Side-chain swaps in a minibinder against FlgN

Target, the flagellar protein FlgN from Bacillaceae: MEALKKLKQTMETMVDAHTRLLDLAKKKRTILVEGNNKELQSLIYRESSCADEIQKLEQERKRYVQEYLLHKGFSGHSFTLEELMKIQDDPTSKTSILFIAKQLRVLIQEITNLNENNQQLIETSLSYLQYSIGMHVRKEPAIGYGPKAGNRFANLLDAKI

Starting binder, 76 residues: MEELIKLLKKAVAAVEAENDEEYKKAYEDFVEEYEELKEEIEDDDDFDKPIFLIFNGFYVNSLIIHLLILIQRKLQ

Co-folded model of the target and the binder:
């Protein structure tokens, strides 16, 4: 089965690409803490390149799923992996693909968690800089400046970002 | 995603033009649009939705980092 073999190969490549992206996300945390803007810009480029690769691989995965479904006489716009495995007859291919899918789900969860943590660091840094701009141009009264009446702009950004 | 990039480009241009009001508006619009995008993507597809979110999340973070660096330069 040519389409199913290509699907498996594409998913194996996706595991490799996600592993590389996870490593970059771990390095990003370190570089954000160090504040090295040159290294950060270089890392962002590498992350974007890896993310572009992953997006292309996902399009390939969907294409090979559609090719397999067409070969099996099913016509549809999309099937989940679980739906695909219900109609798939080869136990060896099924076991292999489900194992790779499990690896991919773990990687996706780890990347998602780390990206959220990194985003919090970036948002905190941005809030500090935005607050610093506001303090430069703002005339602040001595009284009436409480927690709720604090810098609304900075508090809003902290809460949303 | 195209709208998010457009809004963040407006924010970058506003920083370069030293226009605080345009920056504030563009960034607030960006945050609102990003939150709407996340809510619209609720499908529980195996990989398509999670990978789409990872892809968009990294691109958004890259653009925000670029904005952060530009603001740091203005404070120096």

The site was a largely helical, hydrophobic stretch of FlgN with charged edges. The binder's third helix lay along it, from F47 near target M11 and L104 to Q72 near target N37 and L129. Structures and binding outcomes alike were computed, and nothing was measured. Residues belong to the binder unless assigned to the target, and each round was compared with the working design, the best so far.

Round 1 swapped Y to N at position 34 and F to Q at position 47. Y34 had no steady contact, while F47 sat among target M11, R61, A101, L104, R105 and I108. The swaps rendered the binder neither more nor less potent in the prediction, and were not kept. Neither new residue engaged the target, and the binder docked differently, so the tie said little about the original pocket.

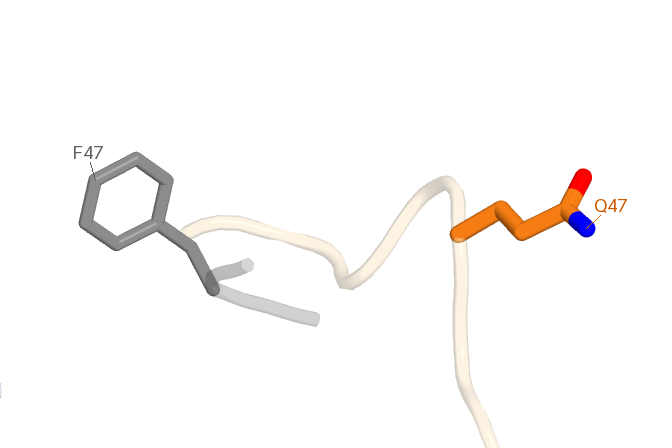
F to Q at position 47, with no target residue near enough to draw; close-ups show old side chains in gray, new ones in orange and target residues in blue. These views use one predicted model apiece and draw its polar contacts as dashes; the text follows the consensus of the predictions, so the two can differ.

Round 2 swapped F to M at position 47, I to V at 54, I to M at 65 and L to V at 68. Besides the F47 pocket, this involved I54 on target I108 and I111, I65 on target L40, I44 and I122, and L68 on target S125, L126 and L129. With these in place, predicted binding was weaker. No reliable pose emerged, perhaps because so much hydrophobic packing was reshaped at once.

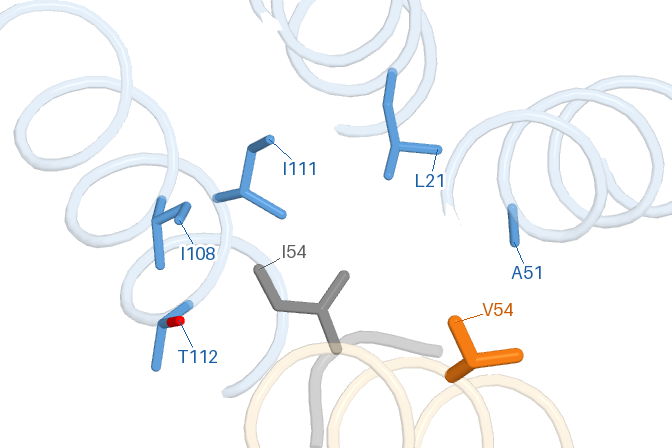
I to V at position 54, beside target L21, I108 and I111.

Round 3 swapped D to E at position 20, Y to H at 59 and I to F at 69. Only I69 had steady contacts, with target N37 and Q41. The variant was predicted to perform better and became the working design. In a shifted pose, F69 added target L40, H59 met target S48, and E20 reached target M135 and hydrogen-bonded to the backbone of target H136. Longer reach at 20 and a broader hydrophobic face at 69 may both have helped.

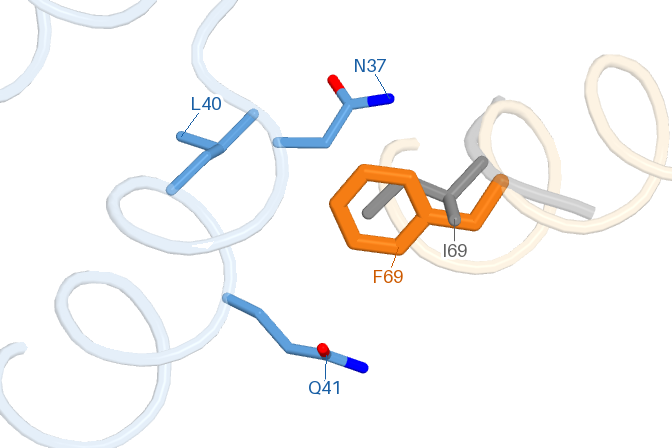
I to F at position 69, with target N37, L40 and Q41.

Round 4 swapped I to M at position 54 and L to Y at 70. I54 rested on target I108 and I111, and L70 had no steady partner. Predicted binding improved greatly, and both swaps were carried forward. M54 added target H18 and L21 and a backbone hydrogen bond to target N115, suggesting that its flexible chain filled the hollow better. Y70 met target A149, G150 and F153 in the C-terminal tail. As the pose shifted, I5, L8 and K9 also engaged the tail, at target L157 and D158.

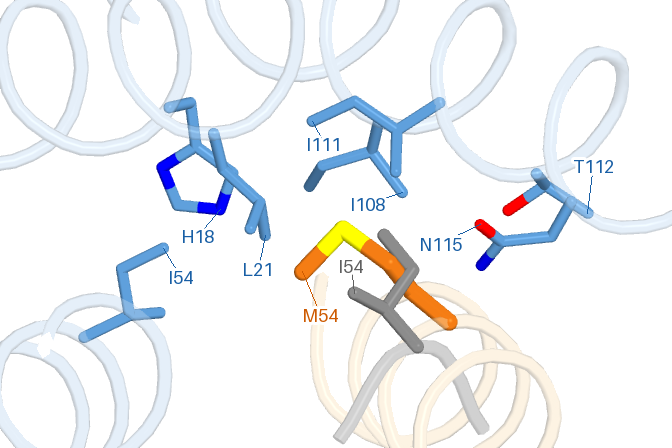
I to M at position 54, among target H18, L21, I108, I111 and N115.

Round 5 swapped Y to S at position 23, D to L at 45, D to H at 46 and I to L at 65. Y23 touched target Q130 and I133, D45 paired with target R61, D46 lay near the like-charged target E82, and I65 retained its hydrophobic partners. With these applied, binding was expected to be greatly reduced. No dependable pose was found; removing an aromatic contact and a salt bridge together may have been responsible.

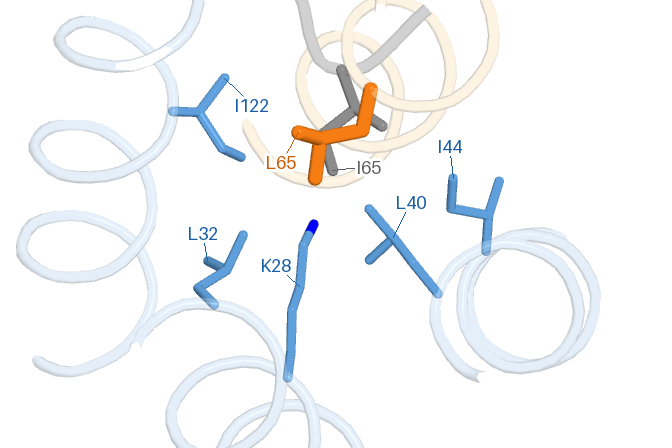
I to L at position 65, near target L40, I44 and I122.

Round 6 swapped E to G at position 18, E to D at 20, L to I at 67 and Q to K at 72. E18 hydrogen-bonded to target H136, E20 touched target Q130 and I133, and L67 lay on target L126 and F153. Q72 hydrogen-bonded to target N37 and touched target L129. The swaps rendered the binder far less potent in the model. K72 kept both partners, but G18 and D20 had none, I67 lost target L126, and the first helix released the tail. The shorter side chains probably lacked reach.

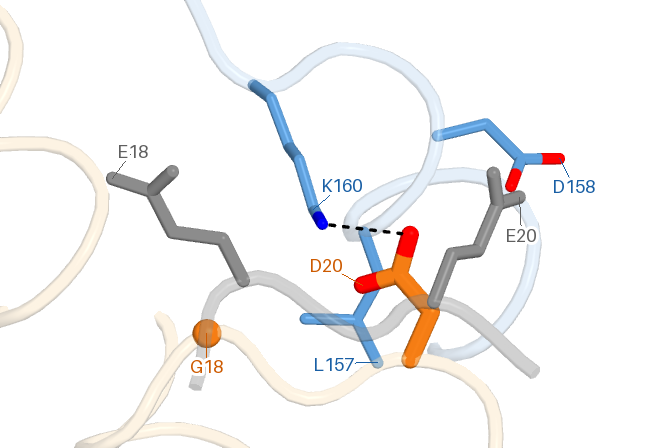
E to D at position 20 and E to G at 18, with target L157, D158 and K160.

Round 7 swapped M to H at position 54, F to H at 58 and N to Y at 61. M54 filled its hollow, F58 covered target E47, S48 and A51, and N61 hydrogen-bonded to the backbone of target N115 beside target Q119 and I122. With these in place, computed binding was far weaker, with no credible pose. Polar rings in hydrophobic positions and extra bulk at 61 were plausible causes.

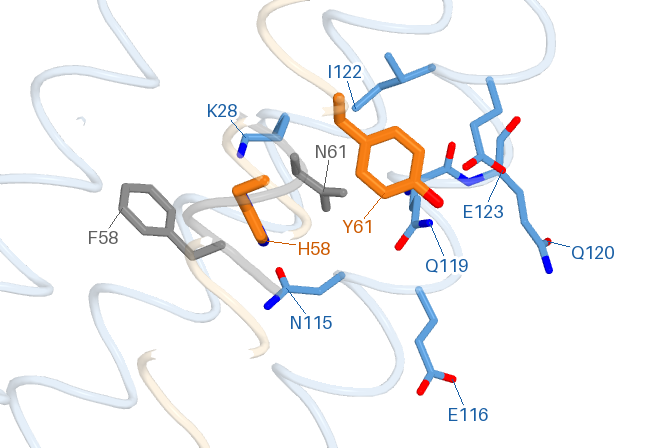
F to H at position 58 and N to Y at 61, with target K28, N115, Q119 and I122.

Round 8 swapped D to E at position 46, F to L at 55, Y to L at 70 and Q to E at 72. D46 lay near target E82, F55 on target A51, I54 and Q55, Y70 on the tail, and Q72 by target N37. The variant was predicted to perform worse. L55 and E72 kept their partners and E46 gained a salt bridge to target R105, but L70 and the first helix lost the tail, which may have outweighed that gain.

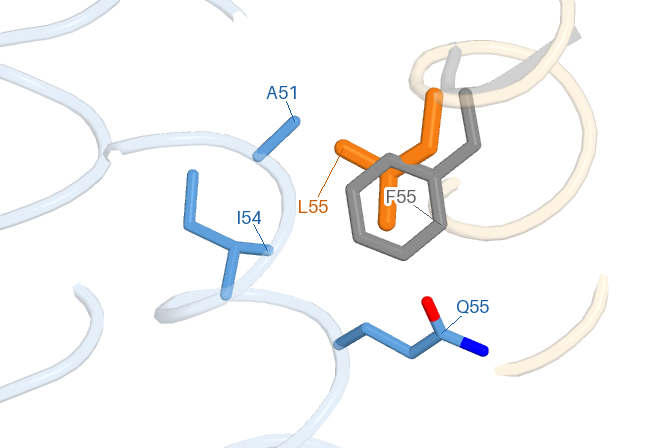
F to L at position 55, against target A51, I54 and Q55.

Round 9 swapped F to D at position 47, H to L at 66, L to I at 67 and F to K at 69. F47 occupied its pocket, H66 touched target F153 and L156, L67 target L126 and F153, and F69 target N37, L40 and Q41. Predicted binding worsened sharply. The binder docked differently, with D47 and L66 unengaged, I67 on target Q55 and K69 paired with target E116. Charges at both ends of the hydrophobic face probably disfavored the earlier pose.

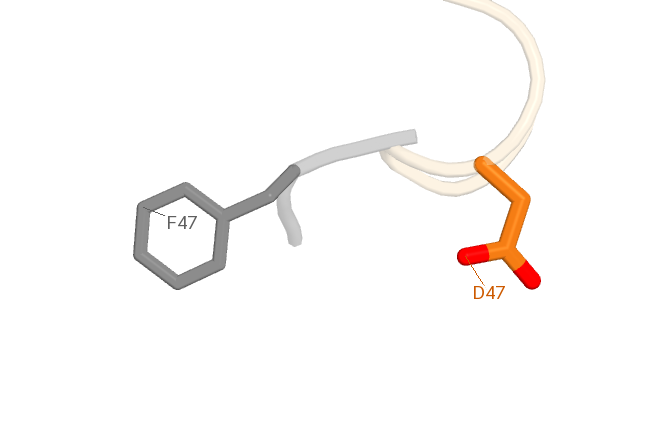
F to D at position 47, with no target residue near enough to draw.

Round 10 swapped G to L at position 57 and S to K at 62, which only grazed target N115 and I44, respectively. With these applied, binding was expected to be reduced. L57 met target N115, E116 and Q119, and K62 packed against target I44 and hydrogen-bonded to target S48. The pose shifted and tail contacts were lost, possibly because the long lysine was hard to accommodate.

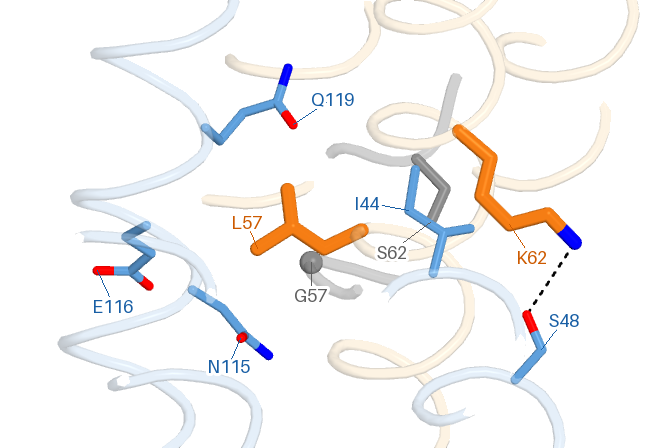
G to L at position 57 and S to K at 62, with target I44, S48, N115, E116 and Q119.

Round 11 swapped E to D at position 20, F to L at 55 and I to L at 64. E20 touched target Q130 and I133, F55 target A51, I54 and Q55, and I64 target I122. The swaps rendered the binder less potent in the prediction. L55 again kept its partners, but D20 had none, L64 only brushed target I122 and its neighbors, and the first helix left the tail. Looser packing was a possible cause.

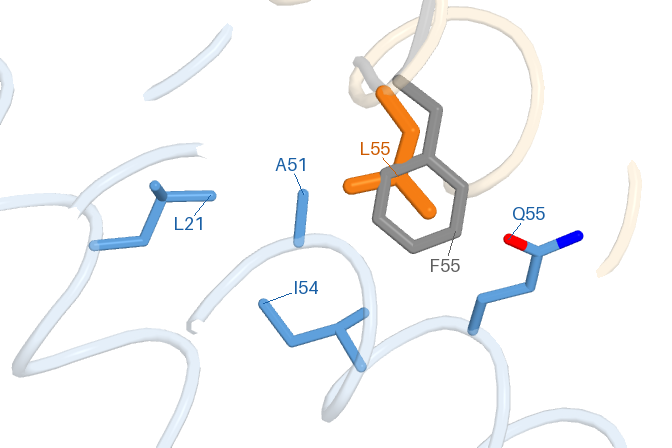
F to L at position 55, beside target L21, A51, I54 and Q55.

Round 12 swapped E to D at position 20, I to V at 41 and I to L at 64. E20 and I64 had the partners just described, and I41 had none. With these in place, modelled binding was weaker. D20 moved to target M135 and L64 to target L126, V41 stayed free, and tail contacts were again lost. Every variant that shortened E20 had fallen behind, although that swap was never tested alone.

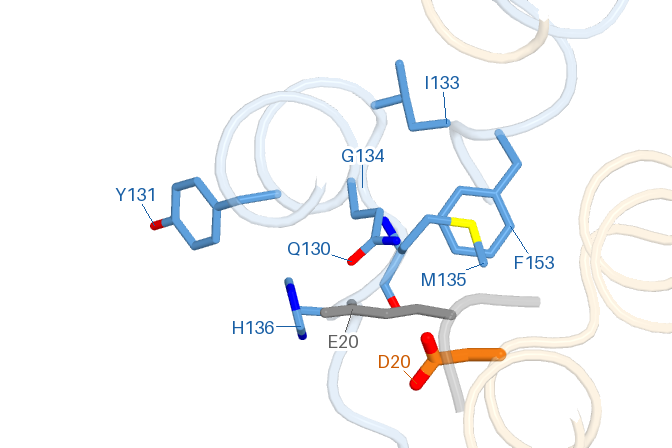
E to D at position 20, near target Q130, I133 and M135.

Round 13 swapped Y to W at position 27, N to H at 61, L to F at 67 and Q to M at 72. Y27, N61 and Q72 hydrogen-bonded to target E123, N115 and N37, respectively, and L67 touched target L126 and F153. The variant was predicted to perform far worse. W27 and F67 lay on target L126, H61 bonded to target K28 instead, and M72 made only glancing contact. Losing the original hydrogen bonds probably contributed.

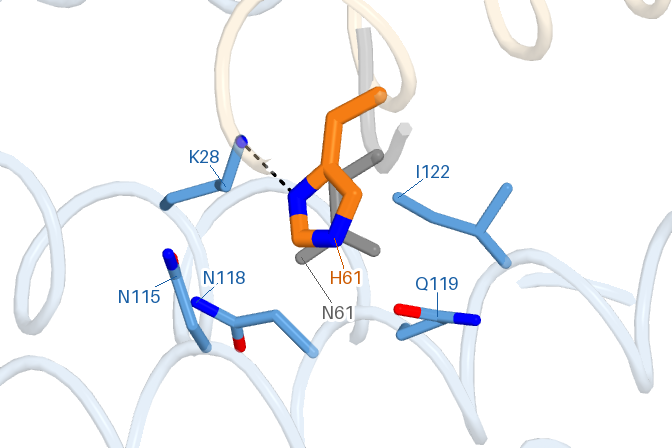
N to H at position 61, with target K28, N115, N118, Q119 and I122.

Round 14 swapped F to L at position 47, D to E at 48, G to L at 57 and I to L at 64. F47 filled its pocket, D48 paired with target K62 but lay near target E58, G57 grazed target N115, and I64 touched target I122. Predicted binding improved, giving a new working design. L47 retained target R61, L104 and R105, while E48 kept the salt bridge without the nearby like charge. L57 covered target T112, N115 and E116, and L64 spanned target I122 and L126. Some tail contacts disappeared, but Y27 bonded to target Q119, and Y34 and K38 to target E116, perhaps compensating. L57 and L64 had both appeared in weaker variants, so context evidently mattered.

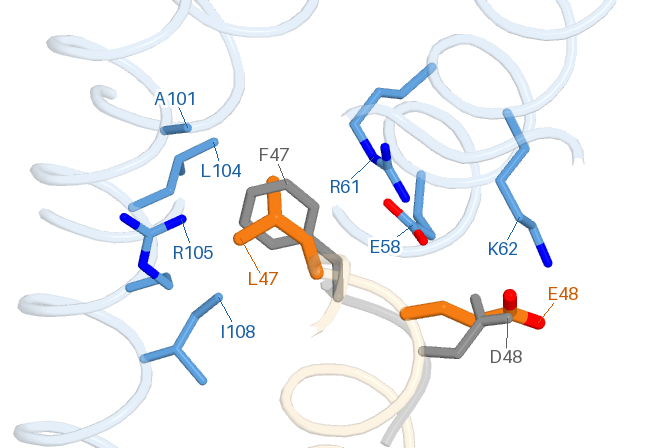
F to L at position 47 and D to E at 48, with target E58, R61, K62, L104 and R105.

Round 15 swapped D to K at position 45 and I to H at 51. D45 barely reached target E82, and I51 packed against target E58 and I108. With these applied, binding was expected to be greatly reduced. Yet H51 hydrogen-bonded to target H18 and E58, and K45 made a backbone hydrogen bond to target R105. Burying a polar ring, or placing lysine near arginine, may have cost more than these bonds returned.

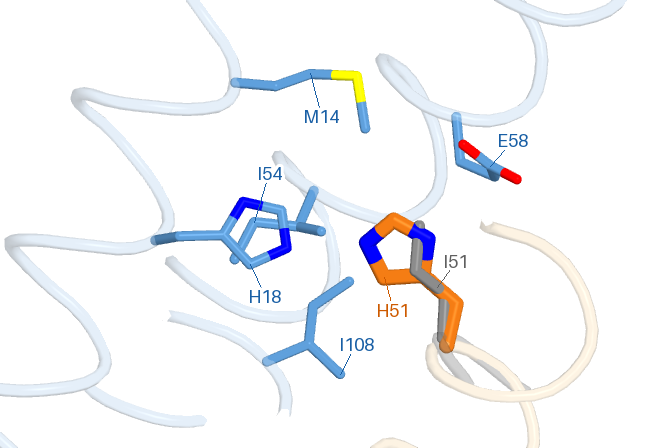
I to H at position 51, among target H18, E58 and I108.

Round 16 swapped E to P at position 18, V to A at 31, D to E at 43 and D to K at 44. E18 had no steady partner, V31 and D43 grazed target Q119 and R105, respectively, and D44 lay near target E82. The swaps rendered the binder far less potent in the model. No new residue engaged the target, and Y27 and Y34 lost their hydrogen bonds as the pose shifted. The effect was probably indirect, through loop shape or helix packing.

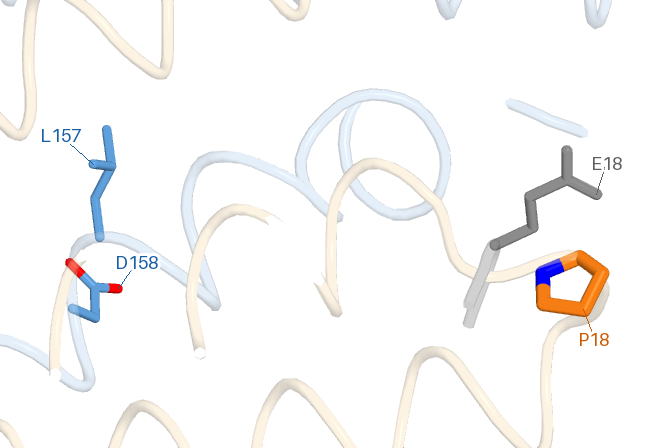
E to P at position 18, with target L157 and D158.

Round 17 swapped D to N at position 45, F to E at 58 and F to H at 69. D45 grazed target E82, F58 covered target E47 and A51, and F69 lay on target N37, L40, Q41 and I44. With these in place, computed binding was far weaker, and no trustworthy pose resulted. Two hydrophobic contacts had turned polar, and E58 may have been repelled by target E47.

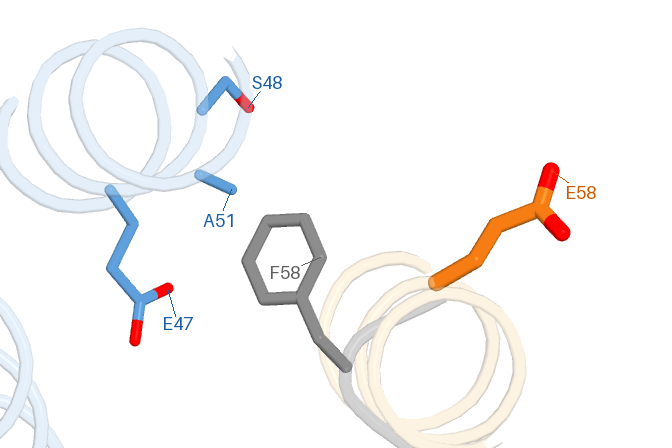
F to E at position 58, facing target E47, S48 and A51.

Round 18 swapped F to L at position 55, F to V at 58, V to I at 60 and L to Y at 67. F55 lay on target A51, I54 and Q55, and F58 on target E47 and A51. V60 and L67 only brushed target Q119 and L126, respectively. The variant was predicted to perform better and was kept. L55 and I60 changed little, V58 reached target L21, and Y67 and I71 packed against target L126 as L64 left it. Smaller hydrophobic residues mid-helix may have allowed closer seating.

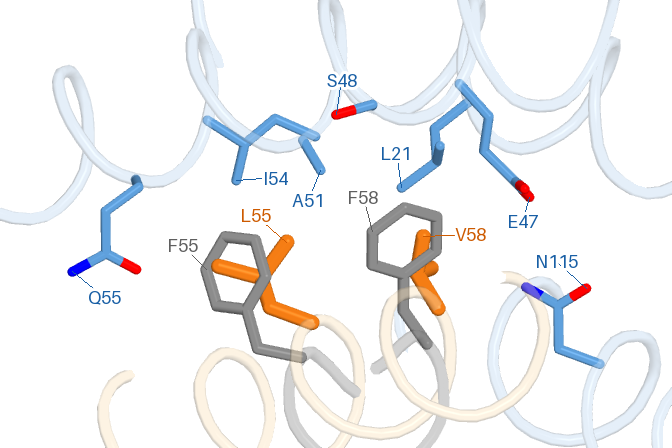
F to L at position 55 and F to V at 58, with target L21, E47, A51, I54 and Q55.

This design, combining rounds 3, 4, 14 and 18, was the best overall, with a confidently modelled interface and far better predicted binding than the start: MEELIKLLKKAVAAVEAENEEEYKKAYEDFVEEYEELKEEIEDDDDLEKPIFLMLNLVHINSLLIHYLFYIQRKLQ

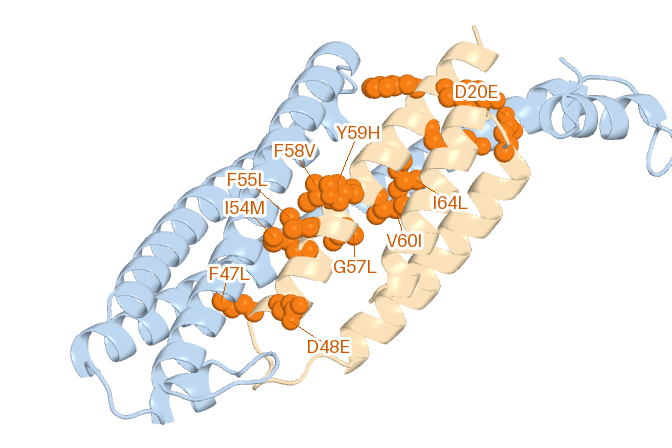
The final complex, with the target in pale blue, the binder in pale orange and side chains differing from the start as orange spheres.

The predictions favored a continuous hydrophobic face on the binder's third helix. Aliphatic side chains suited positions 47, 51, 55, 57, 58, 64, 65 and 68, with methionine at 54 reaching target H18, L21, I108 and I111. Aromatic rings suited 67, on target L126, and 69, by target L40. The favored polar residues were N61 and Q72, bonded to target N115 and N37, and Y27, Y34 and K38, engaging target Q119, E123 and E116. Acids at 46 and 48 complemented target R61 and K62. Y70 and the other tail contacts accompanied an early gain but were absent from the final interface.

The predictions disfavored charge at 47, polar or charged residues at 51, 54, 58 and 69, rings at 61, and shortening E20. Because swaps always came in groups, these preferences remain inferences. New hydrogen bonds or salt bridges did not by themselves signal stronger predicted binding.